# Tuning a nanobody against ribosomal protein uL16

The target was large ribosomal subunit protein uL16 from Rhodopseudomonas palustris.

Target sequence: MMQPKRTKFRKAHKGRIHGVASSGATLAFGQFGLKAMEPERITARQIEAARRALTRHMKRAGRVWIRVFPDLPVSKKPAEVRMGSGKGSPELWVARVKPGRVMFEIDGVNQQIAREALTLAAAKLPIKTRFVARIAE

Starting nanobody, numbered sequentially rather than by an antibody scheme: QVQLQESGGGLVQAGGSLRLSCAASGSISSIYTMGWYRQAPGKEREFVAAILPNVVLTYRDSVKGRFTISRDNAKNTVYLQMNSLKPEDTAVYYCAASEGIFFPGLAYWGQGTQVTVSS

Co-folded model of the target and the binder:
């Protein structure tokens, strides 16, 4: 029987996402990536779903970097549902992303495979995205 | 039920390197995600890097290209290789572990190891 430990992290304010990404907007680790084109709160489950789709398509080849971390707690359960059968429902955790934020990076595969893998990952995300590739300059 | 023991901290000149280690013991079969946070005096604890068994989960942008997280699943140990250290990296570094993909509600914490970068 698992008992979750209390976090020391303060529940963050549920505000609107403003502006465009100023950090994390370029590839830092891999040759290819997936960039957000809309502001959104991306849940930990959505990030995991995208990662699973990505790694399945790559057949575990190459390397993967996840550039977003769901460290923002938000309330998951509506007030009218939190009683009774829903006892102990976990808080929802999200990553706040701005347009232009690189969310995933990969390498160790060719561009055709990378584009296909990142397209499958994007299908798990609730926002419009763009494939990006490192430009040899 | 999970204990985390950090090691490898110390004093180093700017531009130098350190390698932090964190060994997990106890009920370790439940650990999925491991990573590092840091806290400078008078500042909030901040995320540094995290890793799943086969995937680097993320890095804080300010350490990209300088820090590398890695994991030895057989030893239940996570490493943070810190290169090109700057005085701004001075902090107590905490190892963290979680049963899920993410840390945010519940994490096991180590006692911390001091990293001091002199100019």
């Amino acid at each position: 029987m698992m008992q979750p430990k209390r976090t020391k992290f303060r529940k963050a304010h549920k505000g609107r996402i403003h502006g465009v990404a100023s950090s994390g907007a370029t590839l830092a680790f891999g040759q290819f990536g997936l960039k957000a084109m809309e502001p959104e709160r991306i849940t930990a489950r959505q990030i995991e779903a995208a990662r699973r789709a990505l790694t399945r398509h790559m057949k575990r080849a190459g390397r993967v970097w996840i550039r977003v971390f769901p460290d923002l707690p938000v309330s998951k359960k509506p007030a009218e549902v939190r009683m009774g059968s829903g006892k102990g429902s976990p808080e929802l955790w999200v990553a706040r992303v701005k347009p232009g934020r690189v969310m995933f990076e990969i390498d160790g595969v060719n561009q055709q495979i990378a584009r296909e893998a990142l397209t499958l990952a994007a299908a798990k995300l609730p926002i419009k995205t763009r494939f990006v590739a490192r430009i040899a300059e | 039920q999970v204990q985390l023991q950090e090691s490898g901290g110390g004093l180093v000149q700017a531009g130098g390197s350190l390698r932090l280690s964190c060994a997990a013991s106890g009920s370790i079969s439940s650990i999925y995600t491991m990573g590092w946070y840091r806290q400078a005096p008078g500042k909030e604890r901040e995320f540094v890097a995290a890793i799943l068994p086969n995937v680097v989960l993320t890095y804080r942008d300010s350490v990209k290209g300088r820090f590398t997280i890695s994991r030895d699943n057989a030893k239940n140990t996570v490493y943070l290789q810190m290169n090109s250290l700057k005085p701004e990296d001075t902090a107590v570094y905490y190892c963290a572990a979680s049963e899920g993909i993410f840390f945010p509600g519940l994490a096991y914490w180590g006692q911390g190891t001091q990293v001091t970068v002199s100019s």

Every structure and binding effect described here was computed, and none was measured.

## 1. L57I and F102L

The first step paired L57I in the nanobody's CDR2 loop with F102L in CDR3, and was predicted to impair binding. One swap moved a side-chain branch closer to the backbone, and the other replaced an aromatic ring with a smaller aliphatic group. Neither the starting design nor the variant could be placed reliably on the target, so contacts could not explain the difference. The starting design remained the parent, the best design so far.

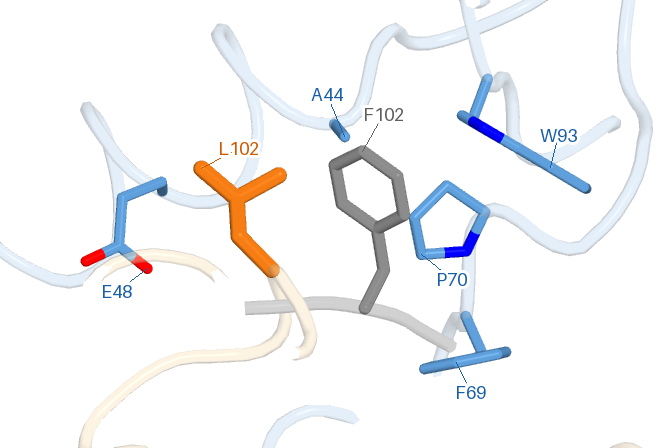
The F102L swap near target A44, E48, F69, P70 and W93, with the old side chain in gray, the new one in orange and target residues in blue. Throughout, dashed lines are the polar contacts of just the one model drawn; the text follows the consensus of the predictions, so the two can differ.

## 2. N54D, V56T and T58S

Combining N54D, V56T and T58S in CDR2 gave a poorer predicted binder. The loop gained a negative charge, traded a methyl for a hydroxyl and lost another methyl. Its position against the target stayed uncertain, and no single swap could be blamed.

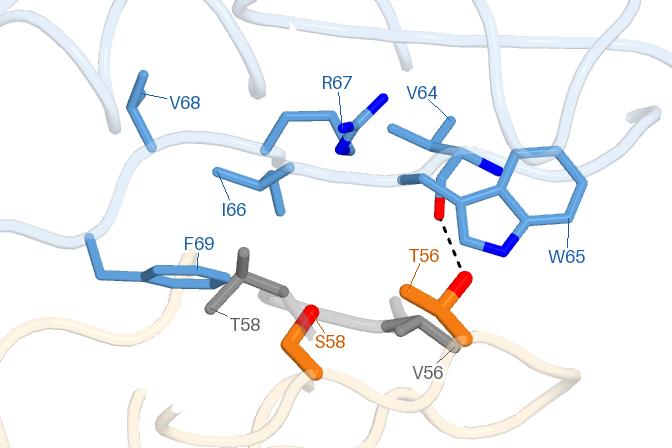
The binder's V56T and T58S swaps beside target residues V64 through F69.

## 3. N54D and V56T

With just N54D and V56T, the nanobody was again predicted to bind worse than the parent. There were still no trustworthy contacts to compare, but this pair of CDR2 swaps was evidently unfavorable even without T58S.

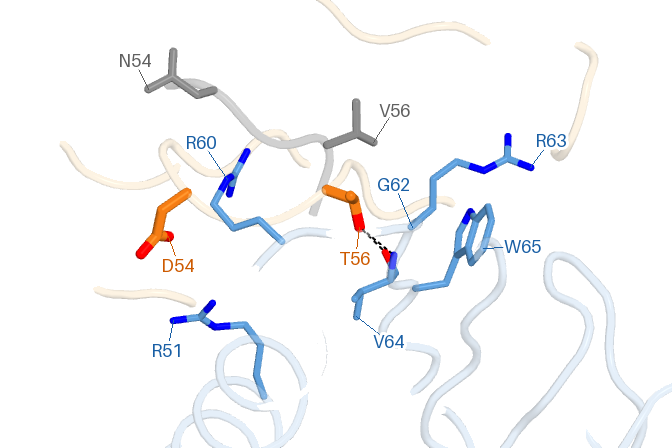
V56T and N54D near target R51, R60, V64 and W65, with the old binder overlaid on the new pose.

## 4. N54D, V56T and E99R

This step joined N54D and V56T to E99R, and predicted binding was probably weaker. Reversing a charge in CDR3 produced neither a clear rescue of the CDR2 pair nor a well-defined complex, so the parent stayed.

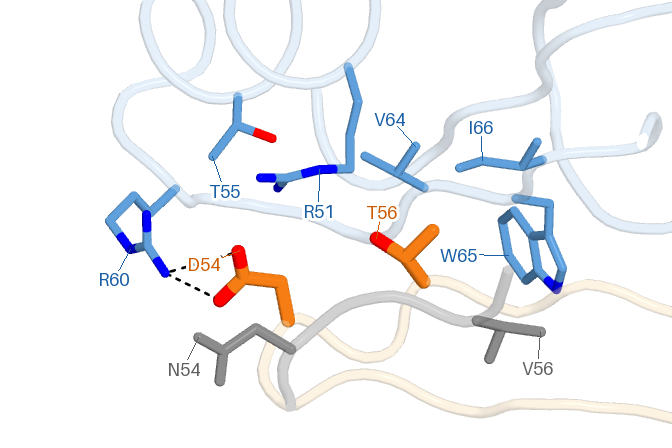
V56T and N54D with target R51, T55, R60, V64, W65 and I66.

## 5. V56S, T58L and F103N

Together, V56S and T58L in CDR2 and F103N in CDR3 left predicted binding about the same. Two hydrophobic side chains became smaller and polar, while position 58 became larger and more hydrophobic. Their effects may have been small or may have cancelled out; the binding geometry was too uncertain to tell. The swaps were not kept.

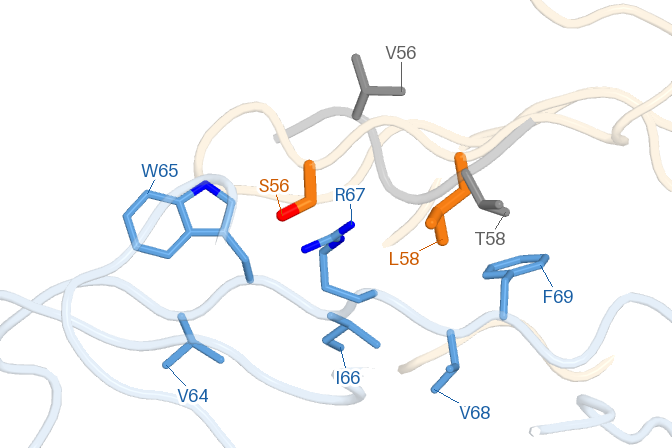
T58L and V56S beside target V64 through F69, with the old binder overlaid on the new pose.

## 6. N54D and T58S

The CDR2 pair N54D and T58S was predicted to be harmful. Leaving the binder's V56 intact was therefore not enough to make the other swaps from step 2 acceptable. Once more, no dependable interface offered a reason.

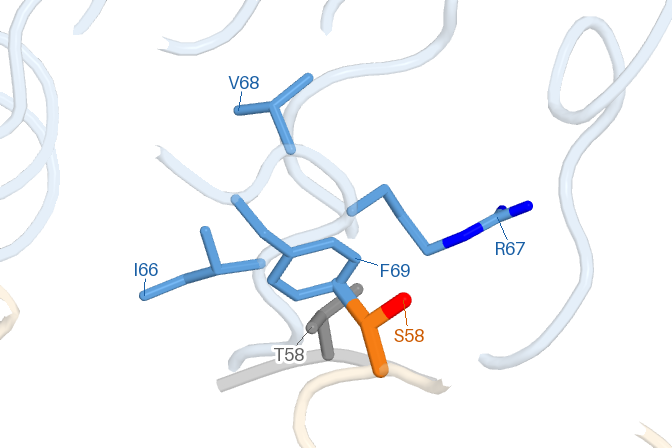
T58S next to target I66, R67, V68 and F69.

## 7. V56T

On its own, V56T weakened predicted binding. Threonine has nearly the shape of valine but carries a hydroxyl, which suggested that added polarity at this CDR2 position was costly in the starting design. That could account for some of the losses in steps 2 to 4, although no reliable contacts were available to confirm it.

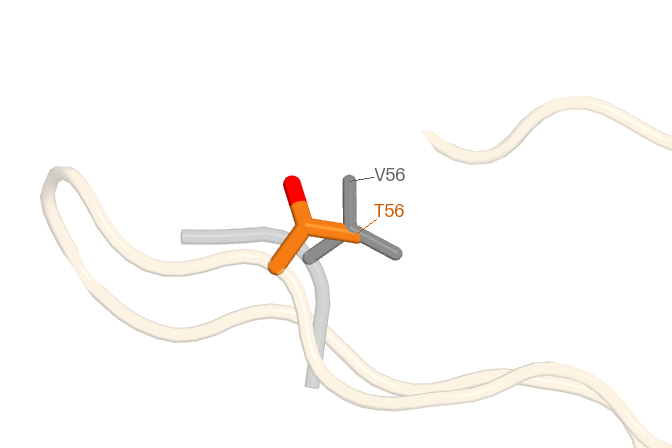
V56T with the old binder overlaid on the new pose and no target residue near enough to draw.

## 8. N54D, F103P and G105L

N54D in CDR2, combined with F103P and G105L in CDR3, was predicted to improve binding. For the first time, the nanobody took up a credible position on the target. The new residues themselves touched little: P103 grazed target F69, while D54 and L105 made no consistent contact.

Introducing proline and removing glycine both restrict a backbone, so CDR3 may have been steadied in a useful shape. The three swaps arrived together, however, and none could be credited alone. All were carried into the new parent.

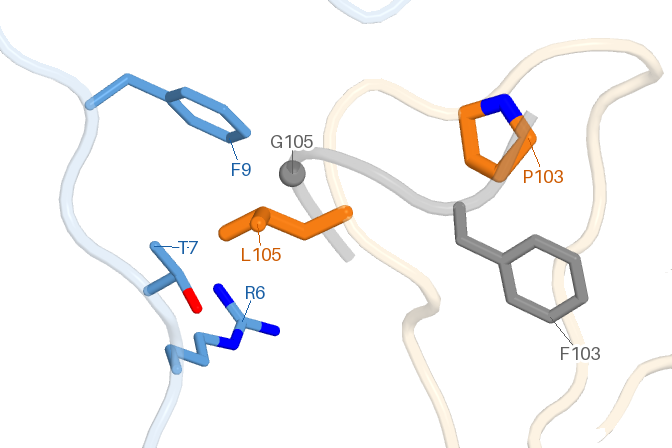
G105L and F103P with target R6, T7 and F9, and the old binder overlaid on the new pose.

## 9. V56S

The single swap V56S made the nanobody a poorer predicted binder. In the parent, V56 rested against target W65 and formed backbone hydrogen bonds with target V64 and I66, pairing CDR2 with a target strand. With serine, the placement became uncertain again.

Serine can make the same backbone bonds, so the likely loss was valine's hydrophobic surface or its preference for an extended strand. The parent kept V56.

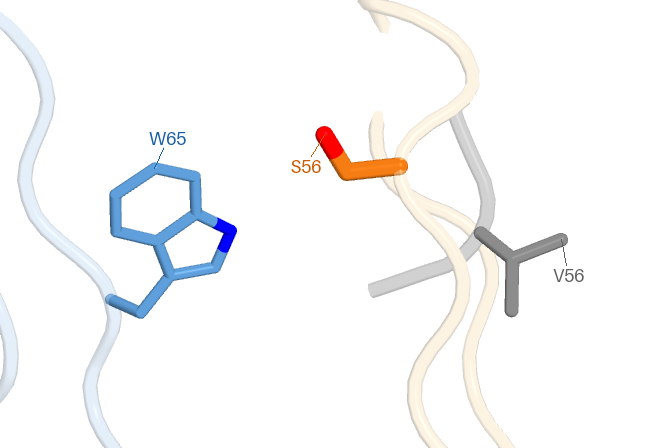
V56S beside target W65, with the old binder overlaid on the new pose.

## 10. Y32K

With Y32K in CDR1, predicted binding was far stronger. The tyrosine had only brushed target R51, and the lysine found no lasting partner, but the nanobody shifted on the target. The backbone of binder P53 gained a hydrogen bond to target R51, while binder D54 formed a salt bridge with that arginine and settled against target R60. In exchange, binder V55 lost its packing with target V64 and I66, and binder V56 lost its backbone bond to V64.

The benefit thus appeared indirect. Removing the bulky ring, or placing a positive charge nearby, may have encouraged target R51 to engage CDR2. This variant became the parent.

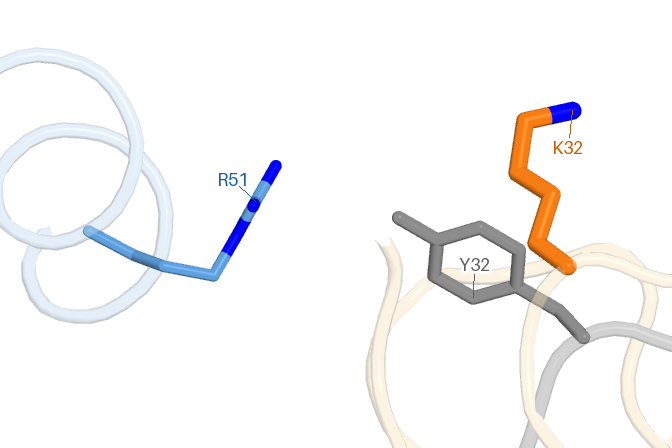
The binder's Y32K swap alongside target R51.

## 11. T33A, D54G and P103D

A variant with one swap in each CDR, T33A, D54G and P103D, was predicted to bind far worse. Binder D54 had formed salt bridges with target R51 and R60, whereas glycine managed only a faint contact with target T55. Binder P103 had lain against target F69, whereas aspartate merely skimmed target W93. Position 33 had no stable contact before or after.

Elsewhere, binder D61 lost its salt bridge to target R67, binder I101 left target E48, and binder E44 came near the similarly charged target E80. Losing both charge pairing and nonpolar packing plausibly explained the drop, though each swap's share was unknown. None was kept.

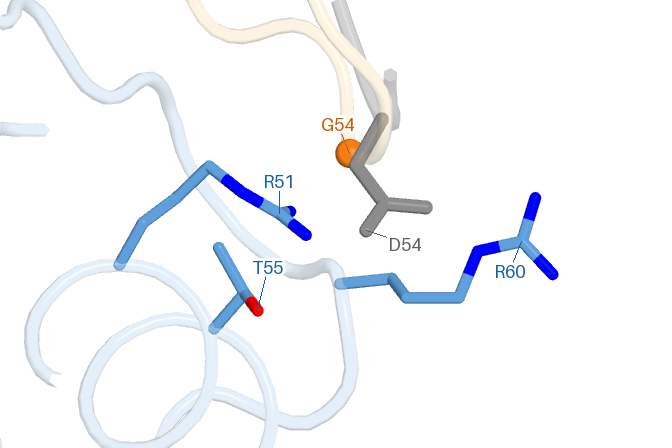
D54G among target R51, T55 and R60.

## 12. D54L, T58N and P104L

D54L and T58N in CDR2, together with P104L in CDR3, were predicted to impair binding severely. In the parent, D54 paired with two target arginines, T58 hydrogen-bonded to the backbone of target I66 while touching I66 and F69, and P104 leaned on target W93. The variant no longer had a dependable placement.

Leucine cannot form salt bridges, asparagine is a poor match for a hydrophobic patch, and replacing proline loosens a loop. Any of these could have contributed, and the parent was unchanged.

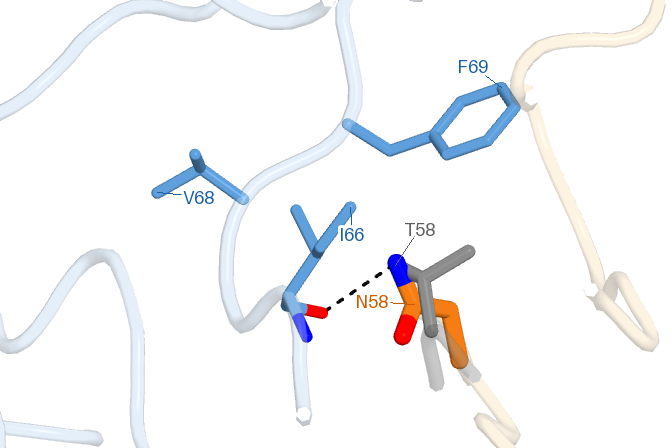
T58N next to target I66, V68 and F69.

## 13. V56T and T58S

In this parent, V56T with T58S was predicted to be harmless, with no clear gain. T56 kept valine's contacts with target R51, V64 and I66. S58 retained both the hydrogen bond to target I66 and the packing with I66 and F69.

Other contacts were traded. Binder F47 and A50 met target D71 and F69, respectively, and binder D61 bonded to the backbone of target G24. Meanwhile, binder P53 lost its bond to target R51, and binder D54 lost its packing with target R60. The contrast with step 7 suggested that the cost of V56T depended on its surroundings. Neither swap was carried forward.

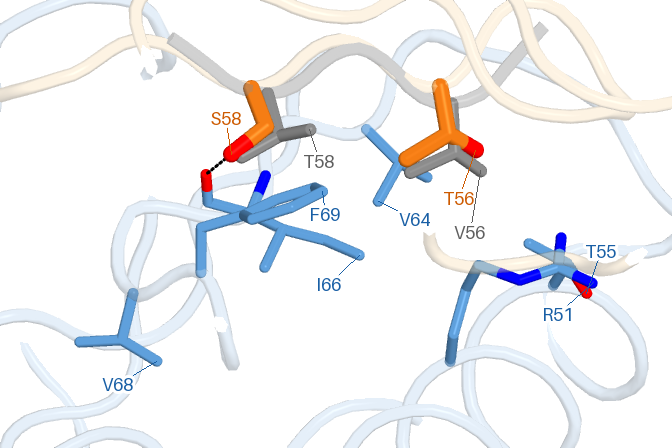
V56T and T58S with target R51, T55, V64, I66, V68 and F69.

## 14. T58V and L105I

T58V in CDR2 and L105I in CDR3 produced a better predicted binder. V58 gave up threonine's hydrogen bond but stayed nestled against target I66 and F69. Where L105 had made only glancing contact with target P90, I105 sat against target W93.

Valine may have suited the hydrophobic patch better, and isoleucine may have added useful contact with the tryptophan ring, but neither swap was tested alone. Both were kept.

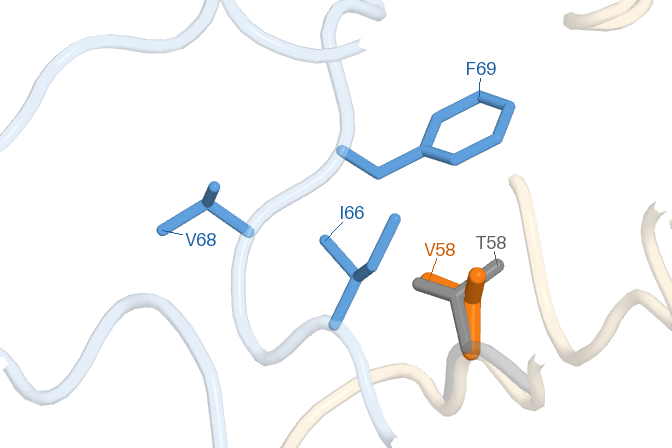
T58V beside target I66, V68 and F69.

## What this target wants from a binder

The best design overall came from step 14. It carried Y32K, N54D, T58V, F103P and G105I, had a confidently modelled interface, and was predicted to bind far better than the start.

Final sequence: QVQLQESGGGLVQAGGSLRLSCAASGSISSIKTMGWYRQAPGKEREFVAAILPDVVLVYRDSVKGRFTISRDNAKNTVYLQMNSLKPEDTAVYYCAASEGIFPPILAYWGQGTQVTVSS

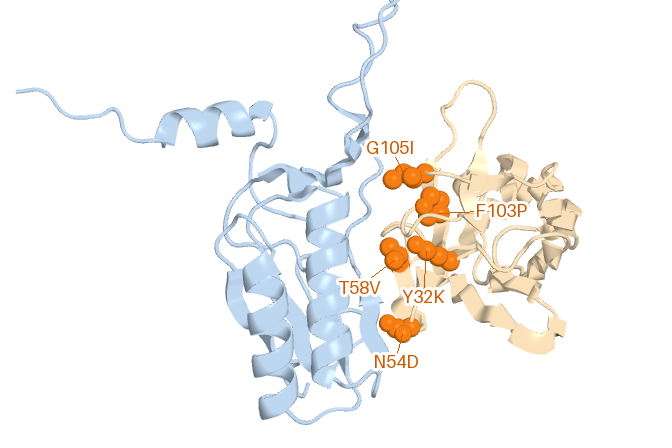
The whole final complex, with the target in pale blue, the binder in pale orange and side chains that differ from the start as orange spheres.

The predictions favored a CDR2 lying along the target's V64 to I66 strand. Binder L57 supplied the backbone hydrogen bonds, flanked by compact hydrophobic side chains at 56 and 58, while binder Y59 met target F29 and W65. A hydroxyl at 58 was dispensable.

They also favored acidic residues facing the target's arginines: binder D54 with R51 and R60, and framework D61 with R67 and R101. D54 found its partners only after Y32K shifted the complex, so a residue without steady contacts could still matter greatly.

CDR3 contributed nonpolar surface. Its F102 lay among target A44, I47, E48, F69 and P70, its I101 touched target E48, and its P104 and I105 covered target W93. Framework F47 added another ring against target F69.

The predictions argued against serine alone at binder position 56, and against combinations that removed the charge at 54 along with a CDR3 proline. Threonine at 56 was tolerated only in a well-placed parent, alongside T58S, which left valine the safer choice.